The target is the RNA polymerase sigma factor 70 region 4 type 2 domain-containing protein from Mycobacterium.

Target sequence: MKAQGIEALGALFDRAAVSEALDRLEQSHREVFVRAYCLRWTTRRIAADLNITEPVVKCRLHHALHALRRDLDYLLPHRR

Starting design, a nanobody numbered sequentially along its chain: EVQLVESGGGLVQPGGSLRLSCAASGRIFSIVVSGWFRQAPGKGRELVASINKSGSQTYYPDSVEGRFTISRDNAKRMVYLQMNSLRAEDTAVYYCAALVRISPTRSRLYWGQGTQVTVSS

Structure prediction before any mutation:
């Protein structure tokens, strides 16, 4: 997992491009991503809130990040 | 269409208190999670509080913990931020955000337009 890319998305979260990319995620992926990166919750708290296991949360976060990186790669600072 | 509207901002002296409100309107199935963010001039938007649907889980960064309290009233579709012991560095535009279910199977993140909070002696 690339923590620096995640922090860069957090700084850009109010941009229209980020909002549109979030709308394209599967609903289950969006719900874990928003809790983790907009609301700063741990995977344990997300799992409890959604009544799922932590491994499922981590898997959904992985897929959400992968999809968002494809859509938003041009905004990420490590792209140079 | 779903809208979030903040209110309660204003000018206050250091050590003072303000209570911000966020009213949600439109075709809403439920409000899932909510947060308050702030943005000072020249800075990025930062989370200052978040809350889950039941109110059983909240989060605050160290900079506001003990001074700010988030709460919600699901029947009125309201989210609140009680801000106590305000300091000059709390000066910012405050934004409400919520993950809203617009149907049993669809959700979307919404933002309000912001309310100004100014702490000045």

Nothing here was measured: the structures are computed, and each change in binding is a structure prediction model's judgement of that variant's interface.

Step one paired two swaps, Y59L and S107N, on the starting design, which served as the first incumbent. Tyr59, in the binder's CDR2, lay against the target's Arg40. Ser107, in CDR3, hydrogen-bonded to the target's Arg30 through its backbone and to the target's Glu31. With both swaps tried, binding to the target dropped sharply, per the model, and the incumbent stayed. The model could not place the variant reliably, so there were no new contacts to read. Leu59 gave up an aromatic ring and a hydroxyl beside an arginine, which may have hurt, but the pair cannot be separated.

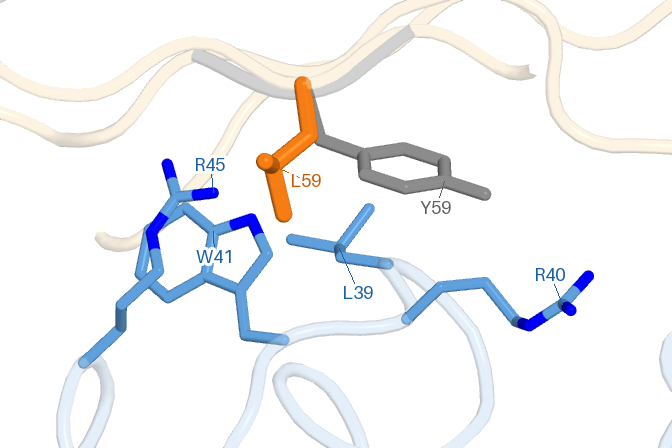
Close-up of Y59L laid onto the earlier design's pose, with the old side chain in gray, the new one in orange and the target's Leu39, Arg40, Trp41 and Arg45 in blue. In every panel, a dashed line is a polar contact in that particular model; the discussion ignores those that don't recur across predictions.

Step two paired V33R and R106I. The binder's Val33, in CDR1, packed against the target's Arg35, Leu39 and Trp41. Its Arg106, in CDR3, used only its backbone, hydrogen-bonding to the target's Gln27. In this double variant, recognition of the target was predicted to be much poorer than the incumbent's, so the starting design was kept. Again the modelled complex was too uncertain to yield contacts. A plausible reason is charge: Arg33 would bring a second positive group towards the target's Arg35. The part played by Ile106 stayed hidden.

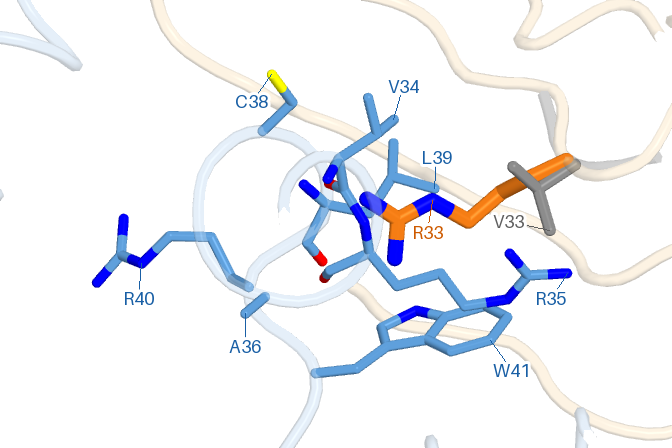
Close-up of V33R laid onto the earlier design's pose, with the target's Val34, Arg35, Ala36, Cys38, Leu39, Arg40 and Trp41 drawn.

Step three paired Q57D and L99A. Gln57, in the binder's CDR2, packed on the target's Arg45 and hydrogen-bonded to both its side chain and its backbone. Leu99, in CDR3, packed against the target's Glu31. After these swaps, the binder likely bound far more loosely than the incumbent, and neither was carried forward. No dependable arrangement emerged. Charge alone would have favored Asp57 near an arginine, so that swap does not explain the fall. Ala99 offered much less surface than leucine, which may have contributed.

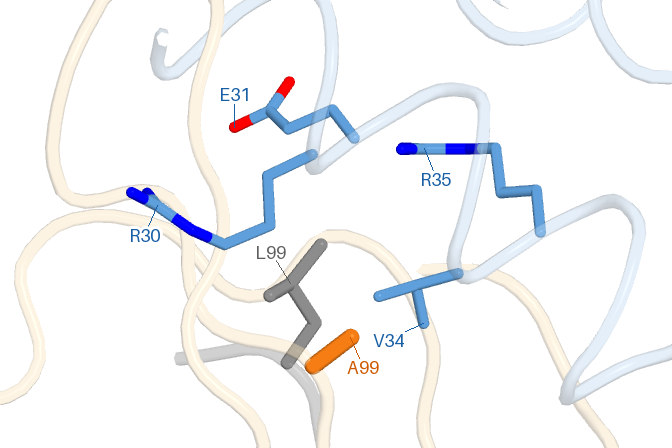
Close-up of L99A laid onto the earlier design's pose, with the target's Arg30, Glu31, Val34 and Arg35 drawn.

Step four paired S107N, seen before, with R108E. Ser107 still bonded to the target's Arg30 and Glu31. Arg108, its CDR3 neighbor, packed on the target's Asp23 and formed a salt bridge with it. The predicted call on the pair was a large reduction in binding, and the incumbent stood. The model settled on no trustworthy pose. Glu108 would have set negative against negative at Asp23, a likely source of trouble, though Asn107 was present too.

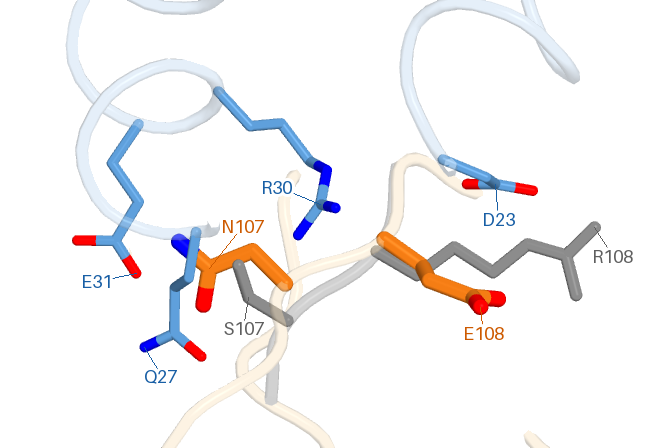
Close-up of S107N and R108E laid onto the earlier design's pose, with the target's Asp23, Gln27, Arg30 and Glu31 drawn.

Step five was a single swap, R106Y. In the incumbent, the binder's Arg106 touched the target only through its backbone, in a hydrogen bond to Gln27. The R106Y variant was predicted to gain affinity, and it became the new incumbent. Tyr106 now packed on the target's Arg30, while the binder's Ser107 picked up hydrogen bonds to the target's Gln27 from both backbone and side chain. The likely reason is that an aromatic ring sits more comfortably beside an arginine than another positive charge does. Since the swap was made alone, the gain belongs to it.

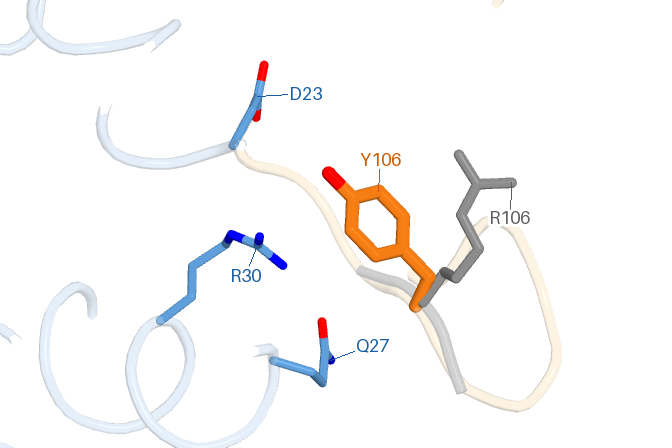
Close-up of R106Y, with the target's Asp23, Gln27 and Arg30 drawn.

Step six paired Y106I and S107G on that new incumbent. The binder's Tyr106 packed on the target's Arg30. Ser107 bonded through its backbone to the target's Gln27 and Arg30, and through its side chain to Gln27 and Glu31. Computed for the two together: much weaker binding to the target, so both were dropped. The predicted complex was too unsure to interpret. Ile106 lacked the aromatic ring and Gly107 had no side chain to bond with; either loss could matter, and the step does not say which did.

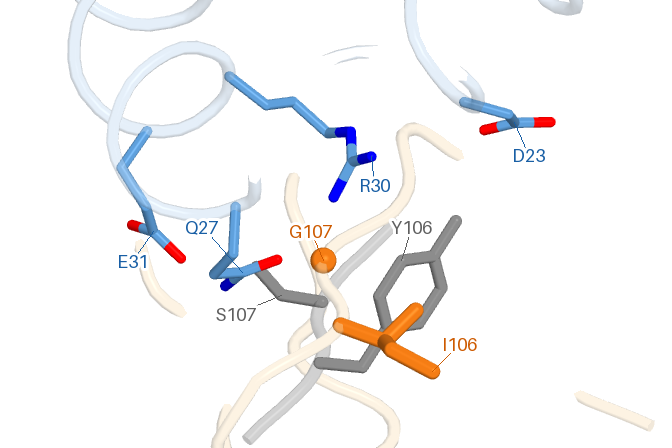
Close-up of Y106I and S107G laid onto the earlier design's pose, with the target's Asp23, Gln27, Arg30 and Glu31 drawn.

Step seven tested S107Q by itself. The serine it replaced held the same bonds to the target's Gln27, Arg30 and Glu31 as in the step before. With glutamine tried there, binding to the target fell steeply, per the model, and Ser107 was retained. No reliable pose came back. Glutamine can hydrogen-bond as well, so polarity was not enough; its greater length probably did not suit this spot. Here the loss can be pinned on position 107.

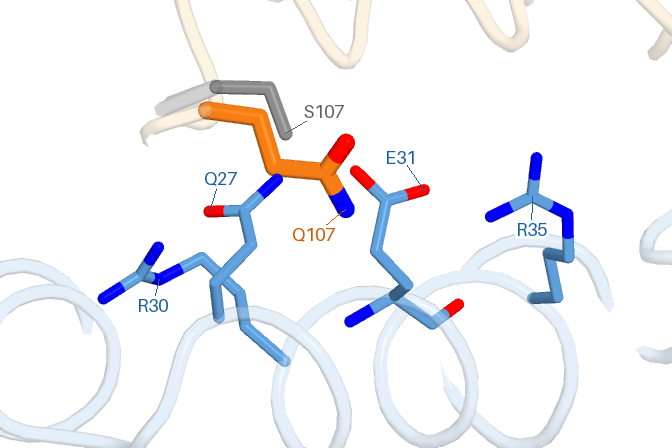
Close-up of S107Q laid onto the earlier design's pose, with the target's Gln27, Arg30, Glu31 and Arg35 drawn.

Step eight paired V33P and T105S. The binder's Val33 still packed on the target's Arg35, Leu39 and Trp41, and Thr105, in CDR3, only grazed the target's Gln27. In this variant, recognition of the target was predicted to be better than the incumbent's, and both swaps were carried forward. Pro33 packed on the very same target residues, and Ser105 made the same marginal contact as threonine had. The contacts therefore do not explain the gain. Proline's rigidity may have steadied CDR1, but that is a guess, and the credit cannot be divided.

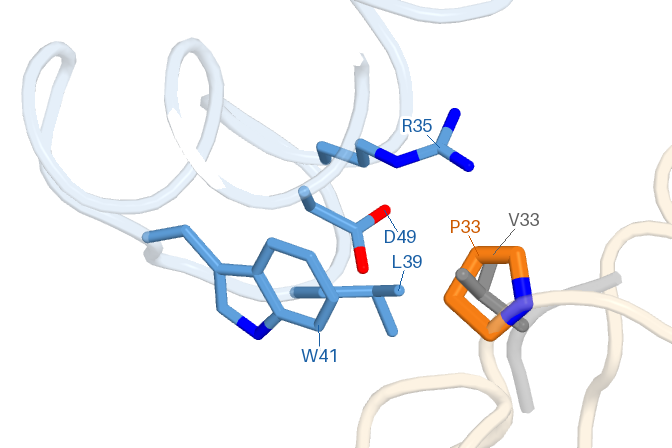
Close-up of V33P, with the target's Arg35, Leu39, Trp41 and Asp49 drawn.

Step nine paired Y106W and R108W. In the updated incumbent, the binder's Tyr106 packed on the target's Arg30 and hydrogen-bonded to the backbone of the target's Asp23. Arg108 kept its salt bridge to Asp23. After the swaps, the binder likely bound far more loosely, and the incumbent was unchanged. The model offered no firm placement. Trp108 could not replace arginine's positive charge opposite Asp23, a probable cost. Whether Trp106 would have been tolerated alone is unknown.

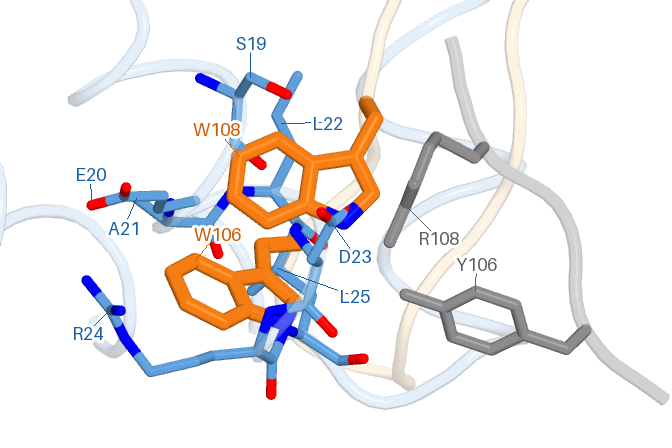
Close-up of Y106W and R108W laid onto the earlier design's pose, with the target's Ser19, Glu20, Ala21, Leu22, Asp23, Arg24 and Leu25 drawn.

Step ten paired S50Y and R108N. Ser50, in the binder's CDR2, packed on the target's Leu39, hydrogen-bonded to that residue's backbone and also bonded to the target's Trp41. Arg108 was again paired with the target's Asp23. The predicted call was greatly reduced binding, and neither swap was kept. The pose was not dependable. Tyr50 put a large ring where a small side chain had fitted, while Asn108 was polar but uncharged; both are reasonable suspects.

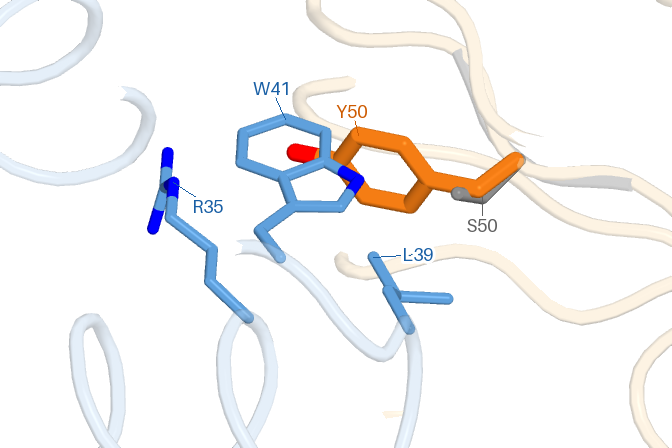
Close-up of S50Y laid onto the earlier design's pose, with the target's Arg35, Leu39 and Trp41 drawn.

Step eleven paired Y59M and S105N. The binder's Tyr59 lay on the target's Arg40, and Ser105 brushed the target's Gln27. The double variant was predicted to lose a great deal of affinity against the incumbent, which stayed in place. This time there was a pose to inspect, and it had shifted. Met59 packed on the target's Leu9 and Leu12 instead, and Asn105 held no lasting contact. The binder's Tyr106 lost its bond to the Asp23 backbone, and its Trp111 came away from the target's Phe13. Greasy Met59 may have preferred the leucines to Arg40, though Asn105 could also have contributed to the shift.

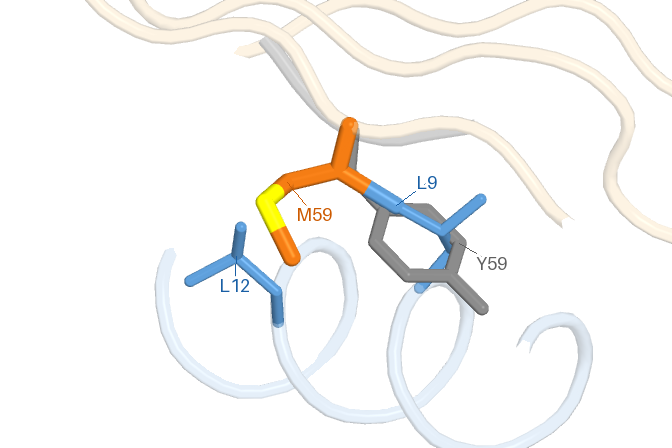
Close-up of Y59M, with the old binder laid onto the new pose and the target's Leu9 and Leu12 drawn.

Step twelve paired R101K and L109Y, both in CDR3. The binder's Arg101 formed a salt bridge with the target's Glu31, and Leu109 packed on the target's Cys38. Computed for the pair: weaker binding to the target, a clear loss rather than a drastic one, and the incumbent held. Lys101 kept the charge but found no stable partner. Tyr109 reached more of the target, packing on Phe13, Leu22, Val34 and Cys38, and the binder's Leu99 gained contact with the target's Arg30. Against that, the binder's Phe37 left Cys38 and its Tyr106 lost the Asp23 backbone bond. The larger ring at 109 may have gained its own contacts at its neighbors' expense.

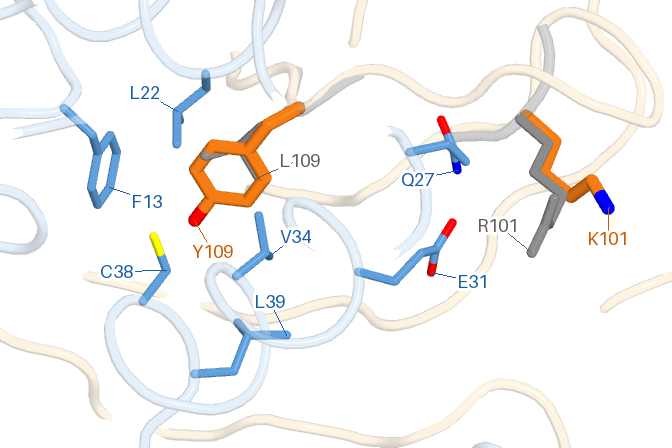
Close-up of R101K and L109Y, with the target's Phe13, Leu22, Gln27, Glu31, Val34, Cys38 and Leu39 drawn.

Step thirteen paired Y59R and Y106H. The binder's Tyr59 rested on the target's Arg40; its Tyr106 packed on the target's Arg30 and bonded to the backbone of Asp23. With both tried, binding to the target dropped heavily, per the model, and both tyrosines remained. No trustworthy contacts could be read. Arg59 would face the target's Arg40 with like charge, the simplest suspicion. His106 was not isolated, so its share is open.

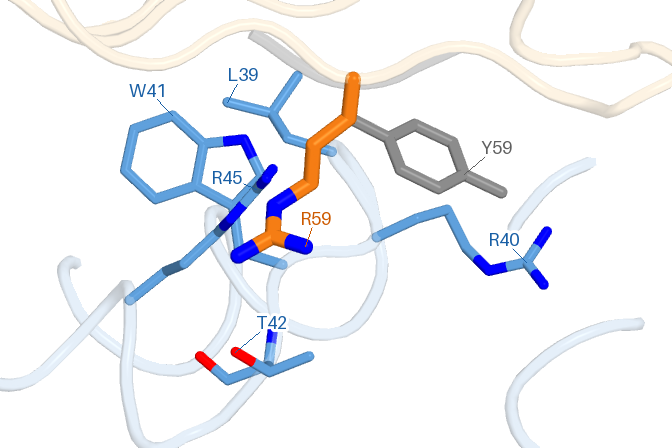
Close-up of Y59R laid onto the earlier design's pose, with the target's Leu39, Arg40, Trp41, Thr42 and Arg45 drawn.

Step fourteen paired N52R and Q57S, both in CDR2. The binder's Asn52 packed on the target's Trp41 and hydrogen-bonded to the target's Asp49, while Gln57 now simply packed on the target's Arg45. In the double variant, recognition of the target was predicted to be far poorer, and the incumbent was kept. Arg52 did form a salt bridge with Asp49 and stayed on Trp41. Ser57, however, scarcely reached Arg45, the binder's Thr58 lost its backbone bond to that arginine, and Tyr106 lost its bond to the Asp23 backbone. Ser57 was probably too short to cover Arg45. The lesson is that a new salt bridge does not guarantee a better interface.

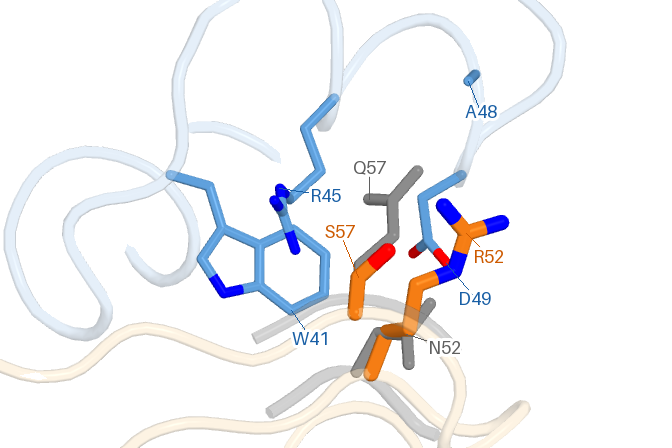
Close-up of N52R and Q57S, with the target's Trp41, Arg45, Ala48 and Asp49 drawn.

Step fifteen was R108Y alone. The binder's Arg108 packed on the target's Asp23 and held its salt bridge there. After the swap, the binder likely bound much more loosely than the incumbent, and arginine was kept. The model gave no confident arrangement. Tyrosine has bulk and a hydroxyl but no positive charge, and the absence of that charge opposite Asp23 is the likeliest cause. With no partner swap, this loss does belong to position 108.

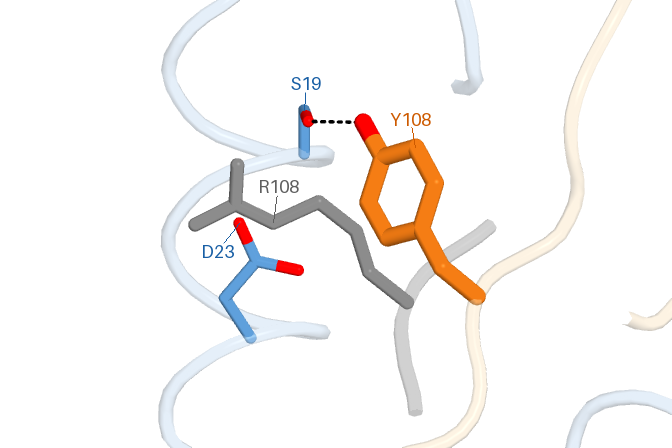
Close-up of R108Y, with the target's Ser19 and Asp23 drawn.

Step sixteen paired Q57I and S107T. The binder's Gln57 packed on the target's Arg45. Ser107 bonded through its backbone to the target's Gln27 and Arg30, and through its side chain to Gln27. The predicted call was enhanced binding, and the pair became part of the new incumbent. Ile57 packed on the target's Trp41, Arg45 and Asp49. Thr107 kept the serine's bonds, added one to Glu31 and packed on that residue too. The binder's Asn52 also packed on Asp49, while its Phe37 let go of Leu39. Ile57 offered more nonpolar surface, and Thr107 kept the hydroxyl while adding a methyl group; either or both may have helped.

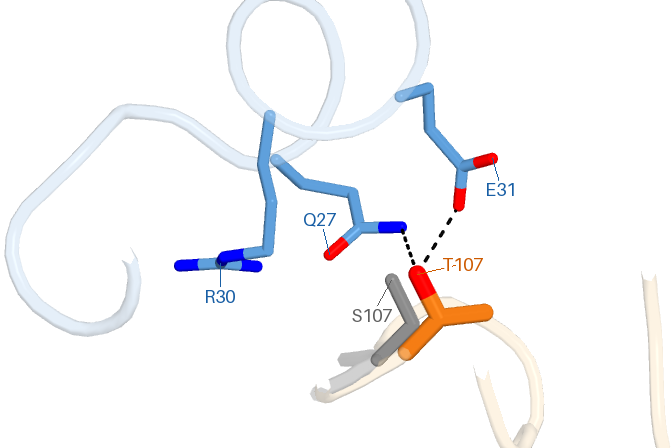
Close-up of S107T, with the target's Gln27, Arg30 and Glu31 drawn.

Step seventeen paired G35Y and Y106H. Gly35, in the binder's CDR1, just met the target's Leu39. Tyr106 now packed on the target's Arg30 and hydrogen-bonded to it. The variant was predicted to lose much of the incumbent's affinity, and neither swap went forward. The complex could not be placed with confidence. Tyr35 put a bulky side chain where there had been almost none, which may have crowded the site. His106 again came with a partner, so its own effect remained unresolved.

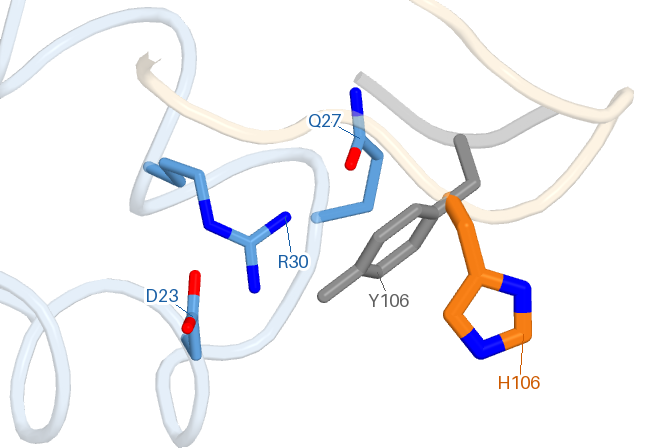
Close-up of Y106H laid onto the earlier design's pose, with the target's Asp23, Gln27 and Arg30 drawn.

Step eighteen was S50D alone. The binder's Ser50 still packed on the target's Leu39, bonded to its backbone and bonded to the target's Trp41. Computed for the swap: far weaker binding to the target, and serine stayed. No reliable contacts could be drawn from the model. Aspartate is not much larger than serine, but it replaces a neutral hydroxyl with a negative charge, which probably sat poorly beside Leu39 and Trp41.

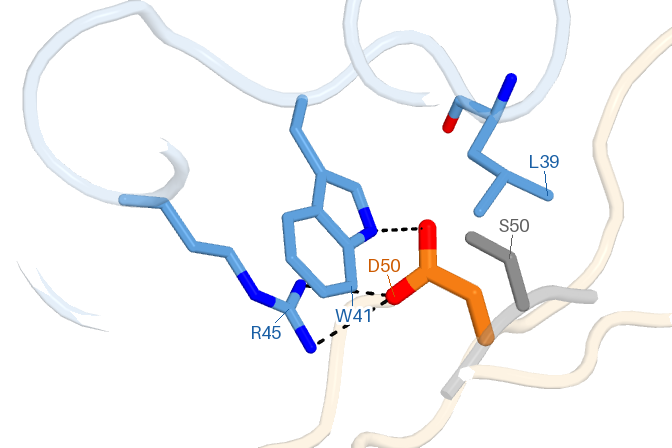
Close-up of S50D, with the target's Leu39, Trp41 and Arg45 drawn.

Step nineteen paired L99Y and R108N. The binder's Leu99 packed on the target's Glu31 and Val34, and Arg108 held the target's Asp23. With both tried, binding to the target fell far below the incumbent's, per the model, and the incumbent was retained. The pose was again unreliable. Asn108 removed the charge opposite Asp23, the more familiar suspect, but Tyr99 may have fitted badly as well.

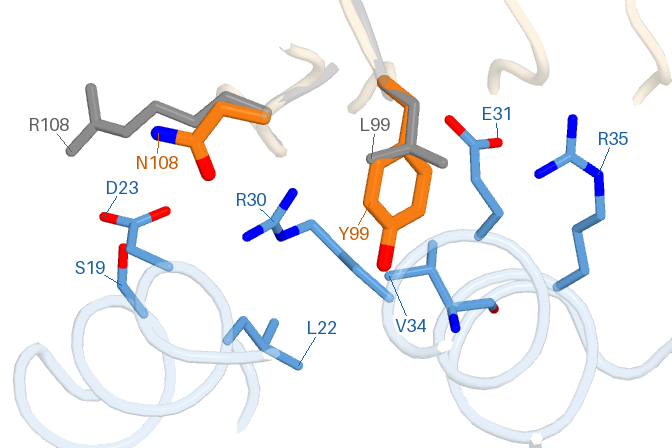
Close-up of L99Y and R108N laid onto the earlier design's pose, with the target's Ser19, Leu22, Asp23, Arg30, Glu31, Val34 and Arg35 drawn.

The best design overall was therefore the incumbent from step sixteen: the starting nanobody with V33P, T105S, R106Y, Q57I and S107T. It was predicted to bind far better than the start, through a confidently modelled interface.

Final design: EVQLVESGGGLVQPGGSLRLSCAASGRIFSIVPSGWFRQAPGKGRELVASINKSGSITYYPDSVEGRFTISRDNAKRMVYLQMNSLRAEDTAVYYCAALVRISPSYTRLYWGQGTQVTVSS

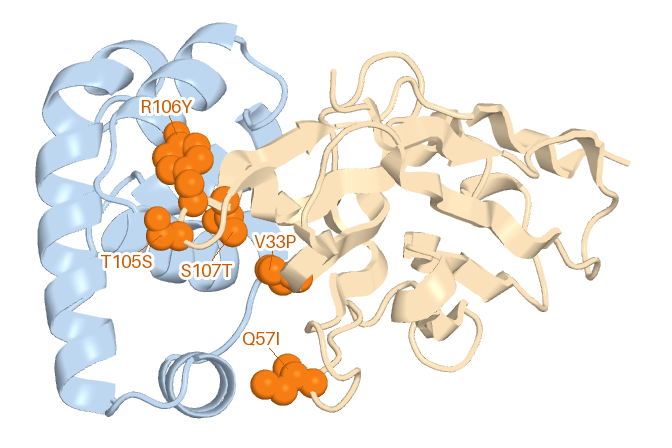
The whole final complex, with the target in pale blue, the binder in pale orange and the side chains that differ from the start shown as orange spheres.

What, then, does this target want from a binder? The predictions favor a positive charge at binder position 108, facing the target's Asp23: arginine outranked every replacement, and tyrosine failed there alone. At 107 they favor a small side chain with a hydroxyl, serine or threonine, near the target's Gln27, Arg30 and Glu31; glutamine failed by itself. At 106, tyrosine beside the target's Arg30 beat arginine in a clean comparison, while isoleucine, tryptophan and histidine failed only in company.

In CDR2, the predictions favor keeping Ser50, small and neutral, against the target's Leu39 and Trp41. Tyr59 is best left by the target's Arg40, although each of its replacements came with a partner. Isoleucine at 57 looks promising over the target's Trp41, Arg45 and Asp49, but it arrived together with Thr107. In CDR1, proline at 33 suits the surface formed by Arg35, Leu39 and Trp41, with its credit shared with Ser105. Leucine at 99 is the safer choice near Glu31 and Val34, again on paired evidence.

What to avoid follows from the same steps: losing the charge opposite Asp23, a long side chain at 107, and a negative charge at 50. Less certainly, avoid arginine at 33 or 59, where the target already presents arginines, and bulk at 35. Above all, judge a swap by the whole interface, since added contacts at 109 and a new salt bridge at 52 both appeared in variants predicted to bind worse.